# Fitting a minibinder to a bacterial HIT domain-containing protein

How can a small helical protein cover a surface where greasy side chains, charges and backbone groups lie side by side? This site on a bacterial HIT domain-containing protein, built mostly from loops and helices, poses that problem to a 71-residue minibinder.

Target sequence: MLAANDDEANLILHRGAHCFVILNNSPYNPGHLMVLPNREVGELADLTAAERTEMMDLLVRCQAVLQKVMTPAGFNMGLNLGKAAGAGIPTHLHFHVVPRWDGDHNFMPVIGDTRVLPQALSELWTRLKPVFAAA

Starting binder sequence: MKELAREEGIDEKVLRKLFEAYKRLARKEGDDRSDETLFRIFKRKVVAQAPYFRAFAKRYGPDFDIDDLPL

Predicted starting complex, target first:
């Protein structure tokens, strides 16, 4: 068997000592990434200093990789803390990185429907993974 | 349009229909910029987000009905 990799199937772009980066399978916009601590931690106060430091470093790296591959004009970055804020998994922090383009209209309902999305994500992962590795 | 389709490997008929859909969405949202301006924005979008457009074209082909799209 060729080296099959759970990272491709799970859309993982990077595994660090304390945090990892994934391509979101329910993206707000093409290129939507998330940075998560390796531990299941739901509160900012429960992150260690090492985890917080790596998380911020990975946000910088996400921005650089997305800039190189997709040339966005800007980014929305942030957290949805708690179910009331719309967190899908409130027990595991996930820091969103969402690229944006100037004068854009939300075409995701058209180009990102459930029948199209798996192939689109697989191809995008293939483009992003090597750039992430080299960054 | 023809050059974009060739360069990105996406069916030209699909891209033309998607551009019409994109213009409809833009007008619905109050964007009154020219068709030429909207096309430049659409073109940059296709280049930047090609995996999505290519996957769409592969899944549906050129015969989809624009009126059925969730705009």
């Amino acid at each position: 068997m060729l080296a099959a990799n759970d990272d491709e199937a799970n859309l993982i772009l990077h595994r660090g000592a304390h945090c990892f980066v994934i391509l979101n399978n329910s993206p707000y916009n093409p290129g939507h990434l998330m940075v998560l601590p390796n531990r299941e931690v739901g509160e900012l106060a429960d992150l260690t200093a090492a985890e917080r430091t790596e998380m911020m470093d990975l946000l910088v790296r996400c921005q650089a990789v997305l800039q190189k591959v997709m040339t966005p004009a800007g980014f929305n970055m942030g957290l949805n803390l708690g179910k009331a804020a719309g967190a899908g998994i409130p027990t595991h922090l996930h820091f969103h990185v969402v690229p944006r383009w100037d004068g854009d209209h939300n075409f995701m309902p058209v180009i990102g429907d459930t029948r199209v999305l798996p192939q689109a994500l697989s191809e995008l992962w293939t483009r992003l993974k090597p750039v992430f590795a080299a960054a | 349009m023809k050059e974009l389709a060739r360069e990105e490997g996406i069916d030209e008929k699909v891209l033309r229909k998607l551009f019409e859909a994109y213009k409809r969405l833009a007008r619905k949202e109050g964007d009154d910029r020219s068709d030429e301006t909207l096309f430049r924005i659409f073109k940059r979008k296709v280049v930047a987000q090609a995996p999505y457009f290519r996957a769409f074209a592969k899944r549906y082909g050129p015969d989809f009905d624009i009126d059925d799209l969730p705009l």

All structures and binding effects described here are computed, not measured. Each variant is made from and compared with the reference, meaning the best design so far. Edits are always to the binder.

## 1. Lys45Tyr

What happens when Lys45, in helix 3, becomes tyrosine?

Result: Predicted binding is reduced. Lys45 forms a salt bridge with target Asp104 and rests against target Phe107. Tyrosine removes the charge and adds a rigid ring that may fit poorly, but the variant has no reliable modelled placement to confirm this.

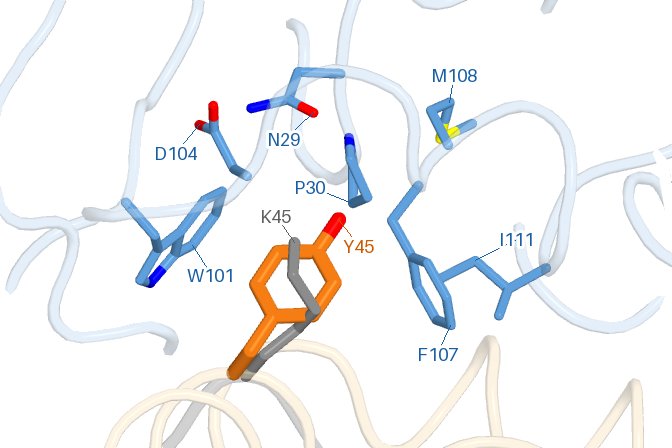
Lys45Tyr, with the old side chain gray, the new one orange and target residues, including Trp101, Asp104 and Phe107, blue. Each close-up shows one of several predicted models, with close polar atoms joined by dashes; the text counts only contacts that most of the models share.

## 2. Asp31Asn and Phe53Met

How do Asp31Asn, in a loop, and Phe53Met, in helix 3, fare together?

Result: The modelled interaction gets much weaker. In the reference, Asp31 hydrogen-bonds to target His105, and Phe53 lies against target Phe107 and Ile111. Losing either the charge or the flat ring could matter, though the new contacts are uncertain.

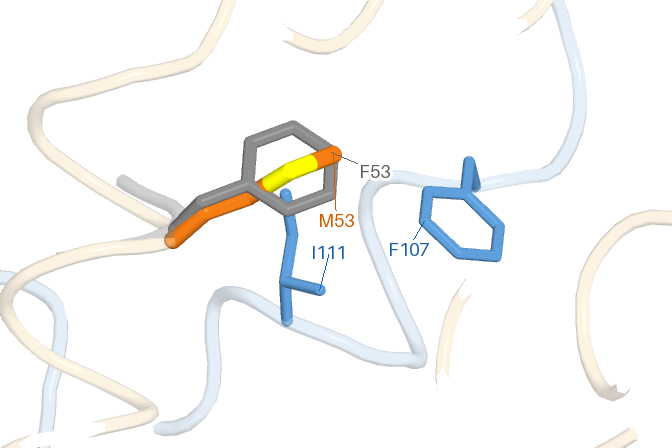
Phe53Met beside target Phe107 and Ile111.

## 3. Ala26Thr and Ala48Leu

What follows from enlarging two alanines, with Ala26Thr in helix 2 and Ala48Leu in helix 3?

Result: This variant comes out far behind in the prediction. Ala26 touches target His105, and Ala48 touches target Trp101. Crowding at either spot is plausible, but no dependable bound structure emerges to show it.

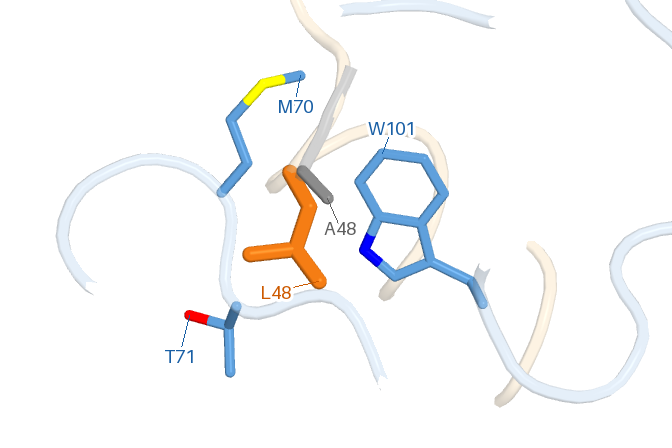
Ala48Leu with target Met70, Thr71 and Trp101.

## 4. Arg59Leu and Tyr60Asp

What do the neighbouring helix 3 edits Arg59Leu and Tyr60Asp do?

Result: Predicted binding falls sharply. Both original residues contact target Arg115 and Val116, and Tyr60 hydrogen-bonds to target Asp113 and Arg115. Leucine removes a positive charge near Arg115, but aspartate sacrifices the ring and may repel Asp113. This remains inference, since the variant's placement is unresolved.

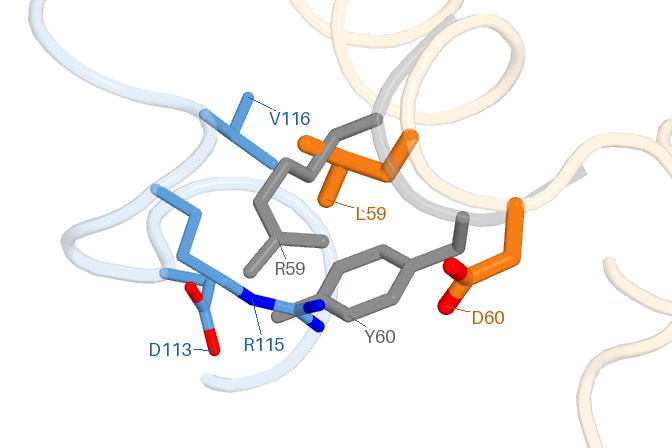
Arg59Leu and Tyr60Asp near target Asp113, Arg115 and Val116.

## 5. Lys58Arg

Does exchanging Lys58 for arginine in helix 3 matter?

Result: Predicted binding is essentially unchanged. Lysine only grazes target Gln119, whereas arginine forms a salt bridge with target Glu123. Meanwhile, binder Pro51 loses contact with target Ala120. The new charge pair brings no evident net gain, and the edit is not kept.

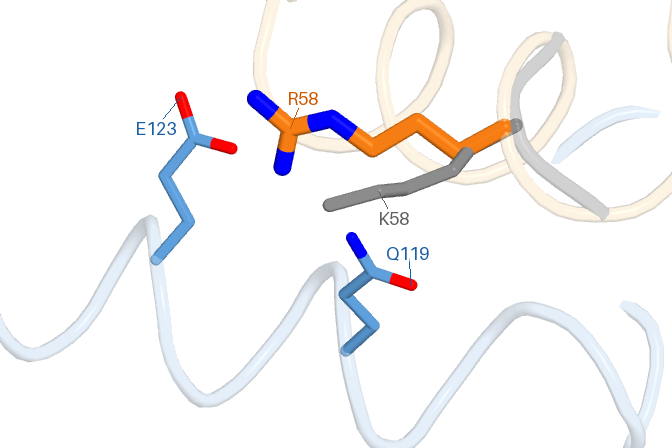
Lys58Arg with target Gln119 and Glu123.

## 6. Ala21Lys and Pro51Asp

What is the effect of adding charges through Ala21Lys in helix 2 and Pro51Asp in helix 3?

Result: The modelled interaction weakens. Ala21 meets target Phe107, while Pro51 nestles among target Ala120, Glu123, Leu124 and Arg127. Charged groups may be costly to strip of water in these places, although the new geometry is uncertain.

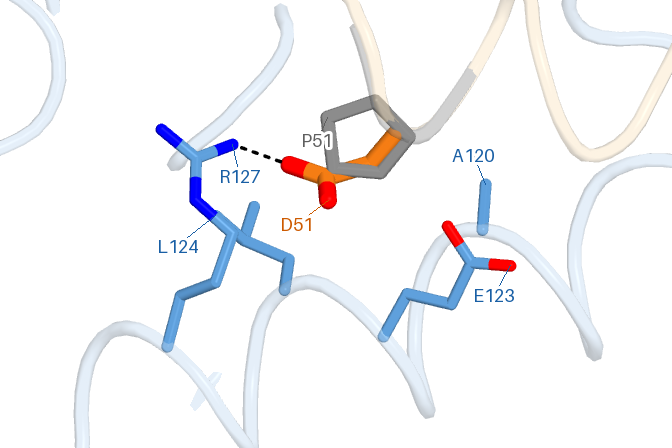
Pro51Asp among target Ala120, Glu123, Leu124 and Arg127.

## 7. Leu25Tyr and Pro70Ile

How does the binder respond to Leu25Tyr in helix 2 and Pro70Ile in its terminal loop?

Result: Predicted binding is greatly reduced. Leu25 contacts target His105, and Pro70 lies on target Pro109 and Val110. Tyrosine may be too bulky, or the loop may need proline's stiffness. The model offers no trustworthy arrangement to distinguish these possibilities.

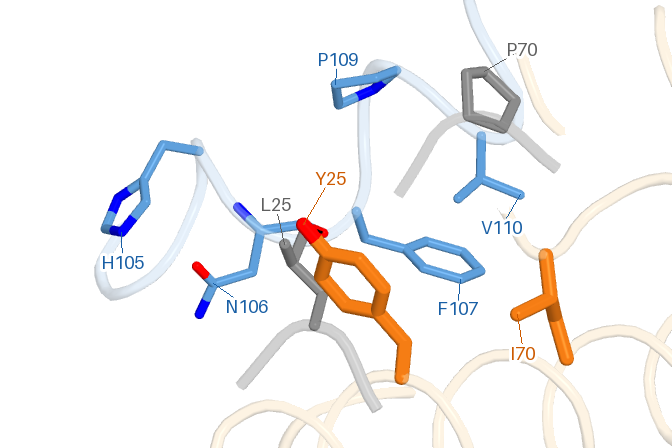
Leu25Tyr and Pro70Ile with target His105, Asn106, Phe107, Pro109 and Val110.

## 8. Gln49Lys

What if Gln49, in helix 3, becomes lysine?

Result: The variant falls behind in the prediction. Gln49 sits against target Pro30 and Trp101. A neutral amide probably suits these largely nonpolar rings better than a full charge, though lysine's own contacts cannot be assigned.

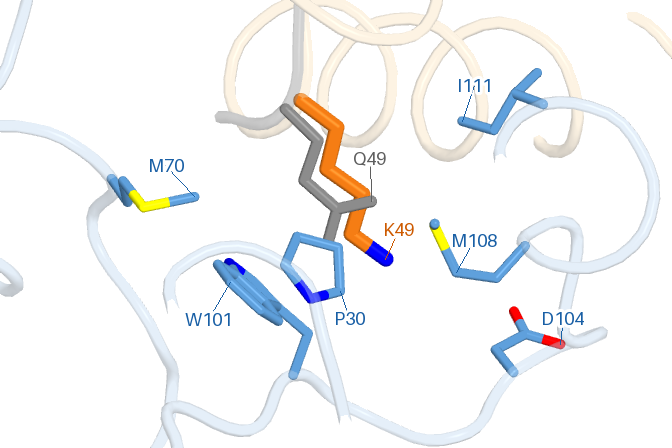
Gln49Lys near target Pro30, Trp101 and Asp104.

## 9. Lys45Leu

What happens when Lys45, in helix 3, becomes leucine?

Result: Predicted binding is improved. Leucine gives up the salt bridge and the contact with target Phe107, settling against target Trp101 and Asp104. Binder Leu18 and Phe56 shift from target Phe107 and Val110, respectively, to Ile111, and binder Ala21 leaves Phe107. Given the tyrosine result, compact nonpolar packing seems to count for more than simply removing charge. This variant becomes the reference.

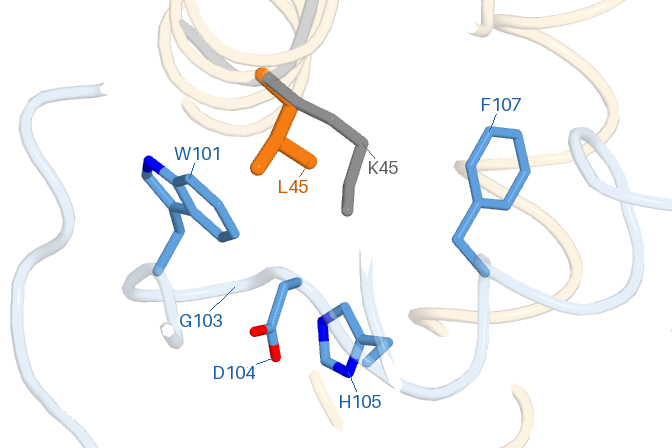
Lys45Leu beside target Trp101, Asp104 and Phe107.

## 10. Gln49Tyr and Tyr52His

How do Gln49Tyr and Tyr52His, a turn apart in helix 3, affect the interface?

Result: The modelled interaction becomes far weaker. Tyr49 keeps glutamine's partners and adds target Ile111. His52 retains target Pro30, Met108, Ile111 and Ala120 but loses Gly112 and Leu117. The smaller ring may underfill this patch, although neither edit is tested alone.

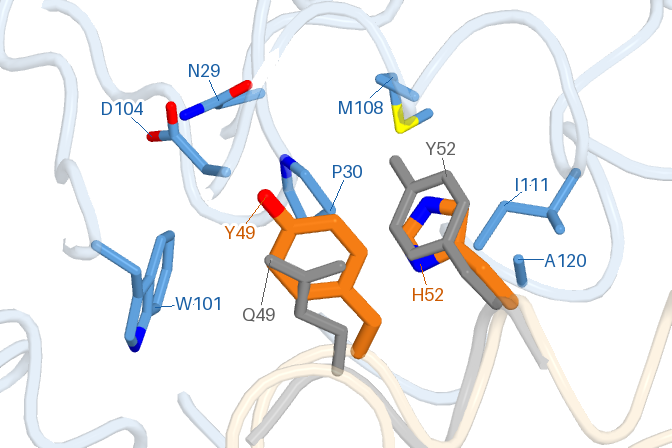
Tyr52His and Gln49Tyr with target Pro30, Trp101, Met108, Ile111 and Ala120.

## 11. Leu25Val and Arg59Val

What comes of placing valine at both Leu25, in helix 2, and Arg59, in helix 3?

Result: The pair comes out ahead in the prediction. Val25 keeps the reference's contacts with target Asn106 and Phe107 while releasing His105. Val59 still touches target Arg115 and Val116, without setting a positive charge beside Arg115. Relief of that repulsion is plausible, but the credit cannot be divided. Both edits join the reference.

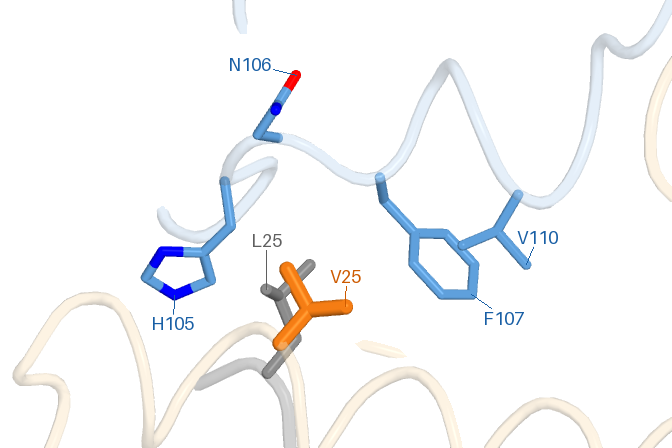
Leu25Val near target His105, Asn106, Phe107 and Val110.

## 12. Arg33Lys

What does swapping loop residue Arg33 for lysine do?

Result: The prediction stays about level. Arginine only brushes target Gly103, and lysine finds no lasting partner, so little seems to be at stake. Binder Leu69 and Leu71 gain contact with target Val110 without clear benefit. The reference keeps Arg33.

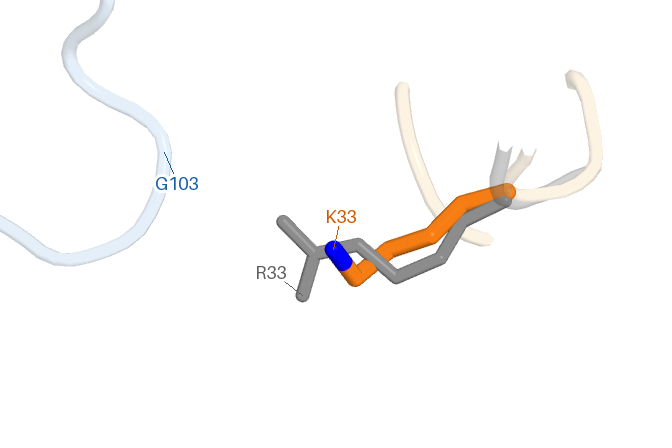
Arg33Lys with target Gly103.

## 13. Tyr22Phe and Phe53Ile

What happens with Tyr22Phe in helix 2 and Phe53Ile in helix 3?

Result: Predicted binding drops steeply. Lacking the hydroxyl, Phe22 loses the hydrogen bond to the backbone of target Gly103 and shifts from target His105 to Asn106. Ile53 keeps target Phe107 but loses Ile111. Binder Glu29 also loses its hydrogen bond to the backbone of target Asn106. Either edit, or both, could be responsible.

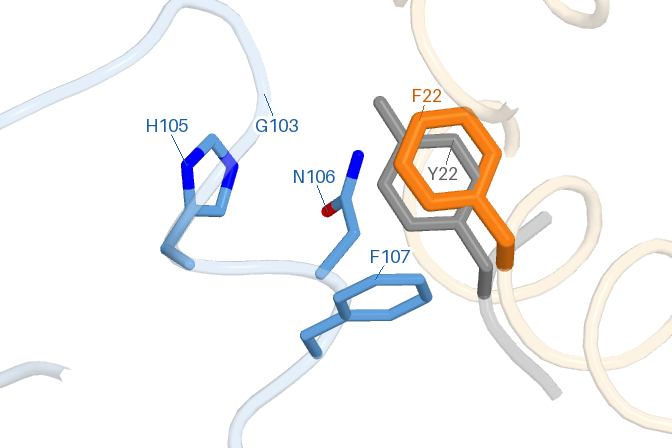
Tyr22Phe among target Gly103, His105, Asn106 and Phe107.

## 14. Arg33Lys and Pro70Leu

How does Arg33Lys fare alongside another loop edit, Pro70Leu?

Result: The modelled interaction gets weaker. Lys33 again has no steady partner, and Leu70 holds target Val110 but loses Pro109. Binder Val25 and Glu29 also part from target Asn106. Because Arg33Lys alone is neutral, replacing proline is the likelier cause, perhaps by loosening the loop.

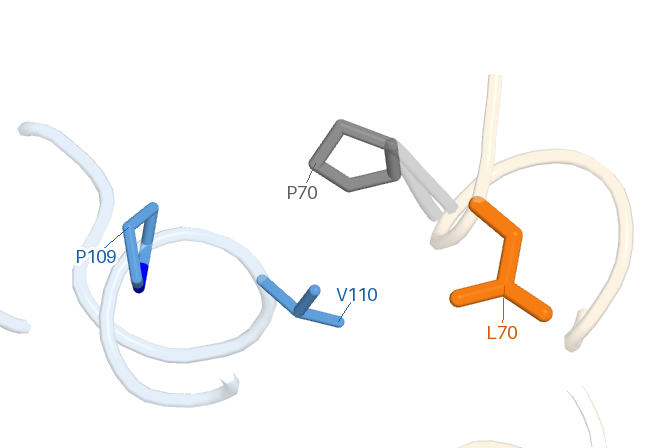
Pro70Leu beside target Pro109 and Val110.

## 15. Leu18Tyr and Leu45Lys

What follows from Leu18Tyr in helix 2 combined with Leu45Lys in helix 3?

Result: The prediction puts this variant far behind. Leu18 only skims target Phe107, Val110 and Ile111, while Leu45 rests on target Trp101 and Asp104. Restoring lysine reverses an earlier gain, and tyrosine may add crowding, but the complex is too uncertain to tell.

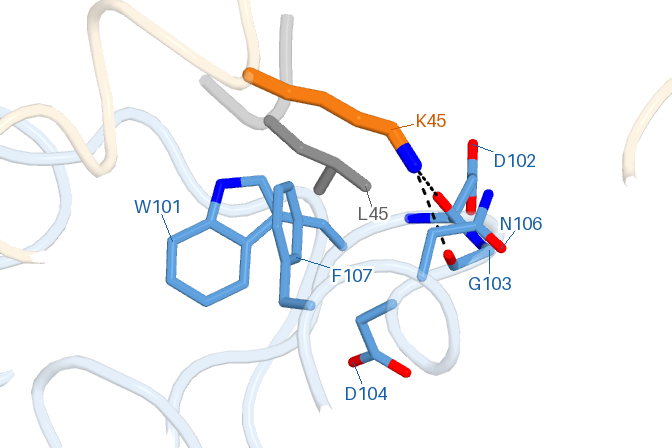
Leu45Lys with target Trp101, Asp104 and Phe107.

## 16. Ala48Ser

What does adding a hydroxyl through Ala48Ser, in helix 3, change?

Result: Predicted binding is about the same. Serine keeps alanine's contact with target Trp101 and hydrogen-bonds to target Thr71, Trp101 and the Met70 backbone. These bonds may merely repay the cost of shedding water, and contacts with target Asn106 and Pro109 slip elsewhere. The edit is not kept.

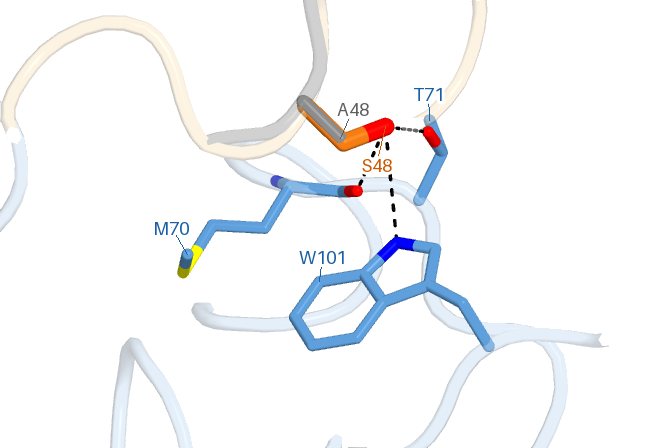
Ala48Ser near target Met70, Thr71 and Trp101.

## 17. Ala48Asp and Ala50Asp

What happens when Ala48 and Ala50, in helix 3, both become aspartate?

Result: The modelled interaction gets stronger. Asp48 keeps target Trp101, reaches Met70 and hydrogen-bonds to Thr71 and Trp101. Asp50 forms a salt bridge with target Arg127, which alanine hardly reaches. Binder Arg44 gains a hydrogen bond to the backbone of target Thr71, while binder Arg54 loses its salt bridge with target Glu123. Both carboxylates appear well partnered, so neither takes sole credit. Both are kept.

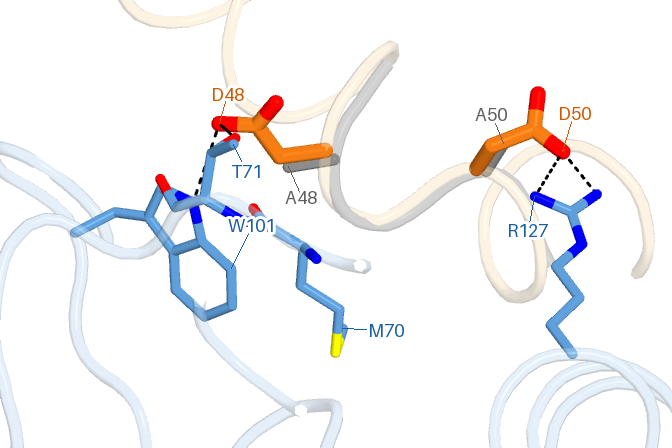
Ala48Asp and Ala50Asp with target Met70, Thr71, Trp101 and Arg127.

## What this target wants from a binder

The best design is variant 17, which carries Leu25Val, Lys45Leu, Ala48Asp, Ala50Asp and Arg59Val. It is far ahead of the start in the prediction, with a confidently modelled interface.

Final binder sequence: MKELAREEGIDEKVLRKLFEAYKRVARKEGDDRSDETLFRIFKRLVVDQDPYFRAFAKVYGPDFDIDDLPL

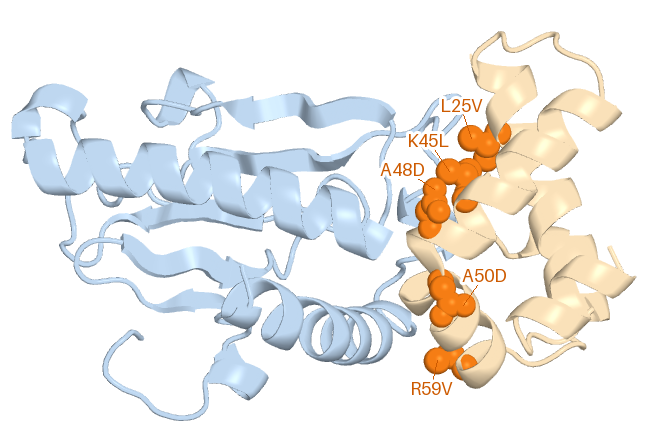
The final complex, with the target pale blue, the binder pale orange and side chains that differ from the start as orange spheres.

The predictions favor a binder whose helix 3 presents aromatic rings: Tyr52, Phe53 and Phe56 around target Ile111, and Tyr60 hydrogen-bonded to target Asp113. Against target Trp101, they favor aliphatic Leu45 and neutral Gln49. Aspartates at binder positions 48 and 50 are favored as a pair, facing the target's hydrogen-bond donors and Arg127. So are valines at 25 and 59, beside target Phe107 and Arg115.

Binder Tyr22, Glu29 and Asp31 supply hydrogen bonds to the target loop from Gly103 to Asn106, with small Ala26 alongside, while Pro70 covers target Pro109 and Val110. Evidence for many of these positions comes from contacts or paired edits only.

The predictions disfavor tyrosine or lysine at binder position 45, lysine at 49 and replacing Pro70. Less certainly, they argue against trimming the interface aromatics, adding bulk to helix 2's contact face or placing charges at 21 and 51. An extra hydrogen bond or salt bridge does not by itself ensure better predicted binding.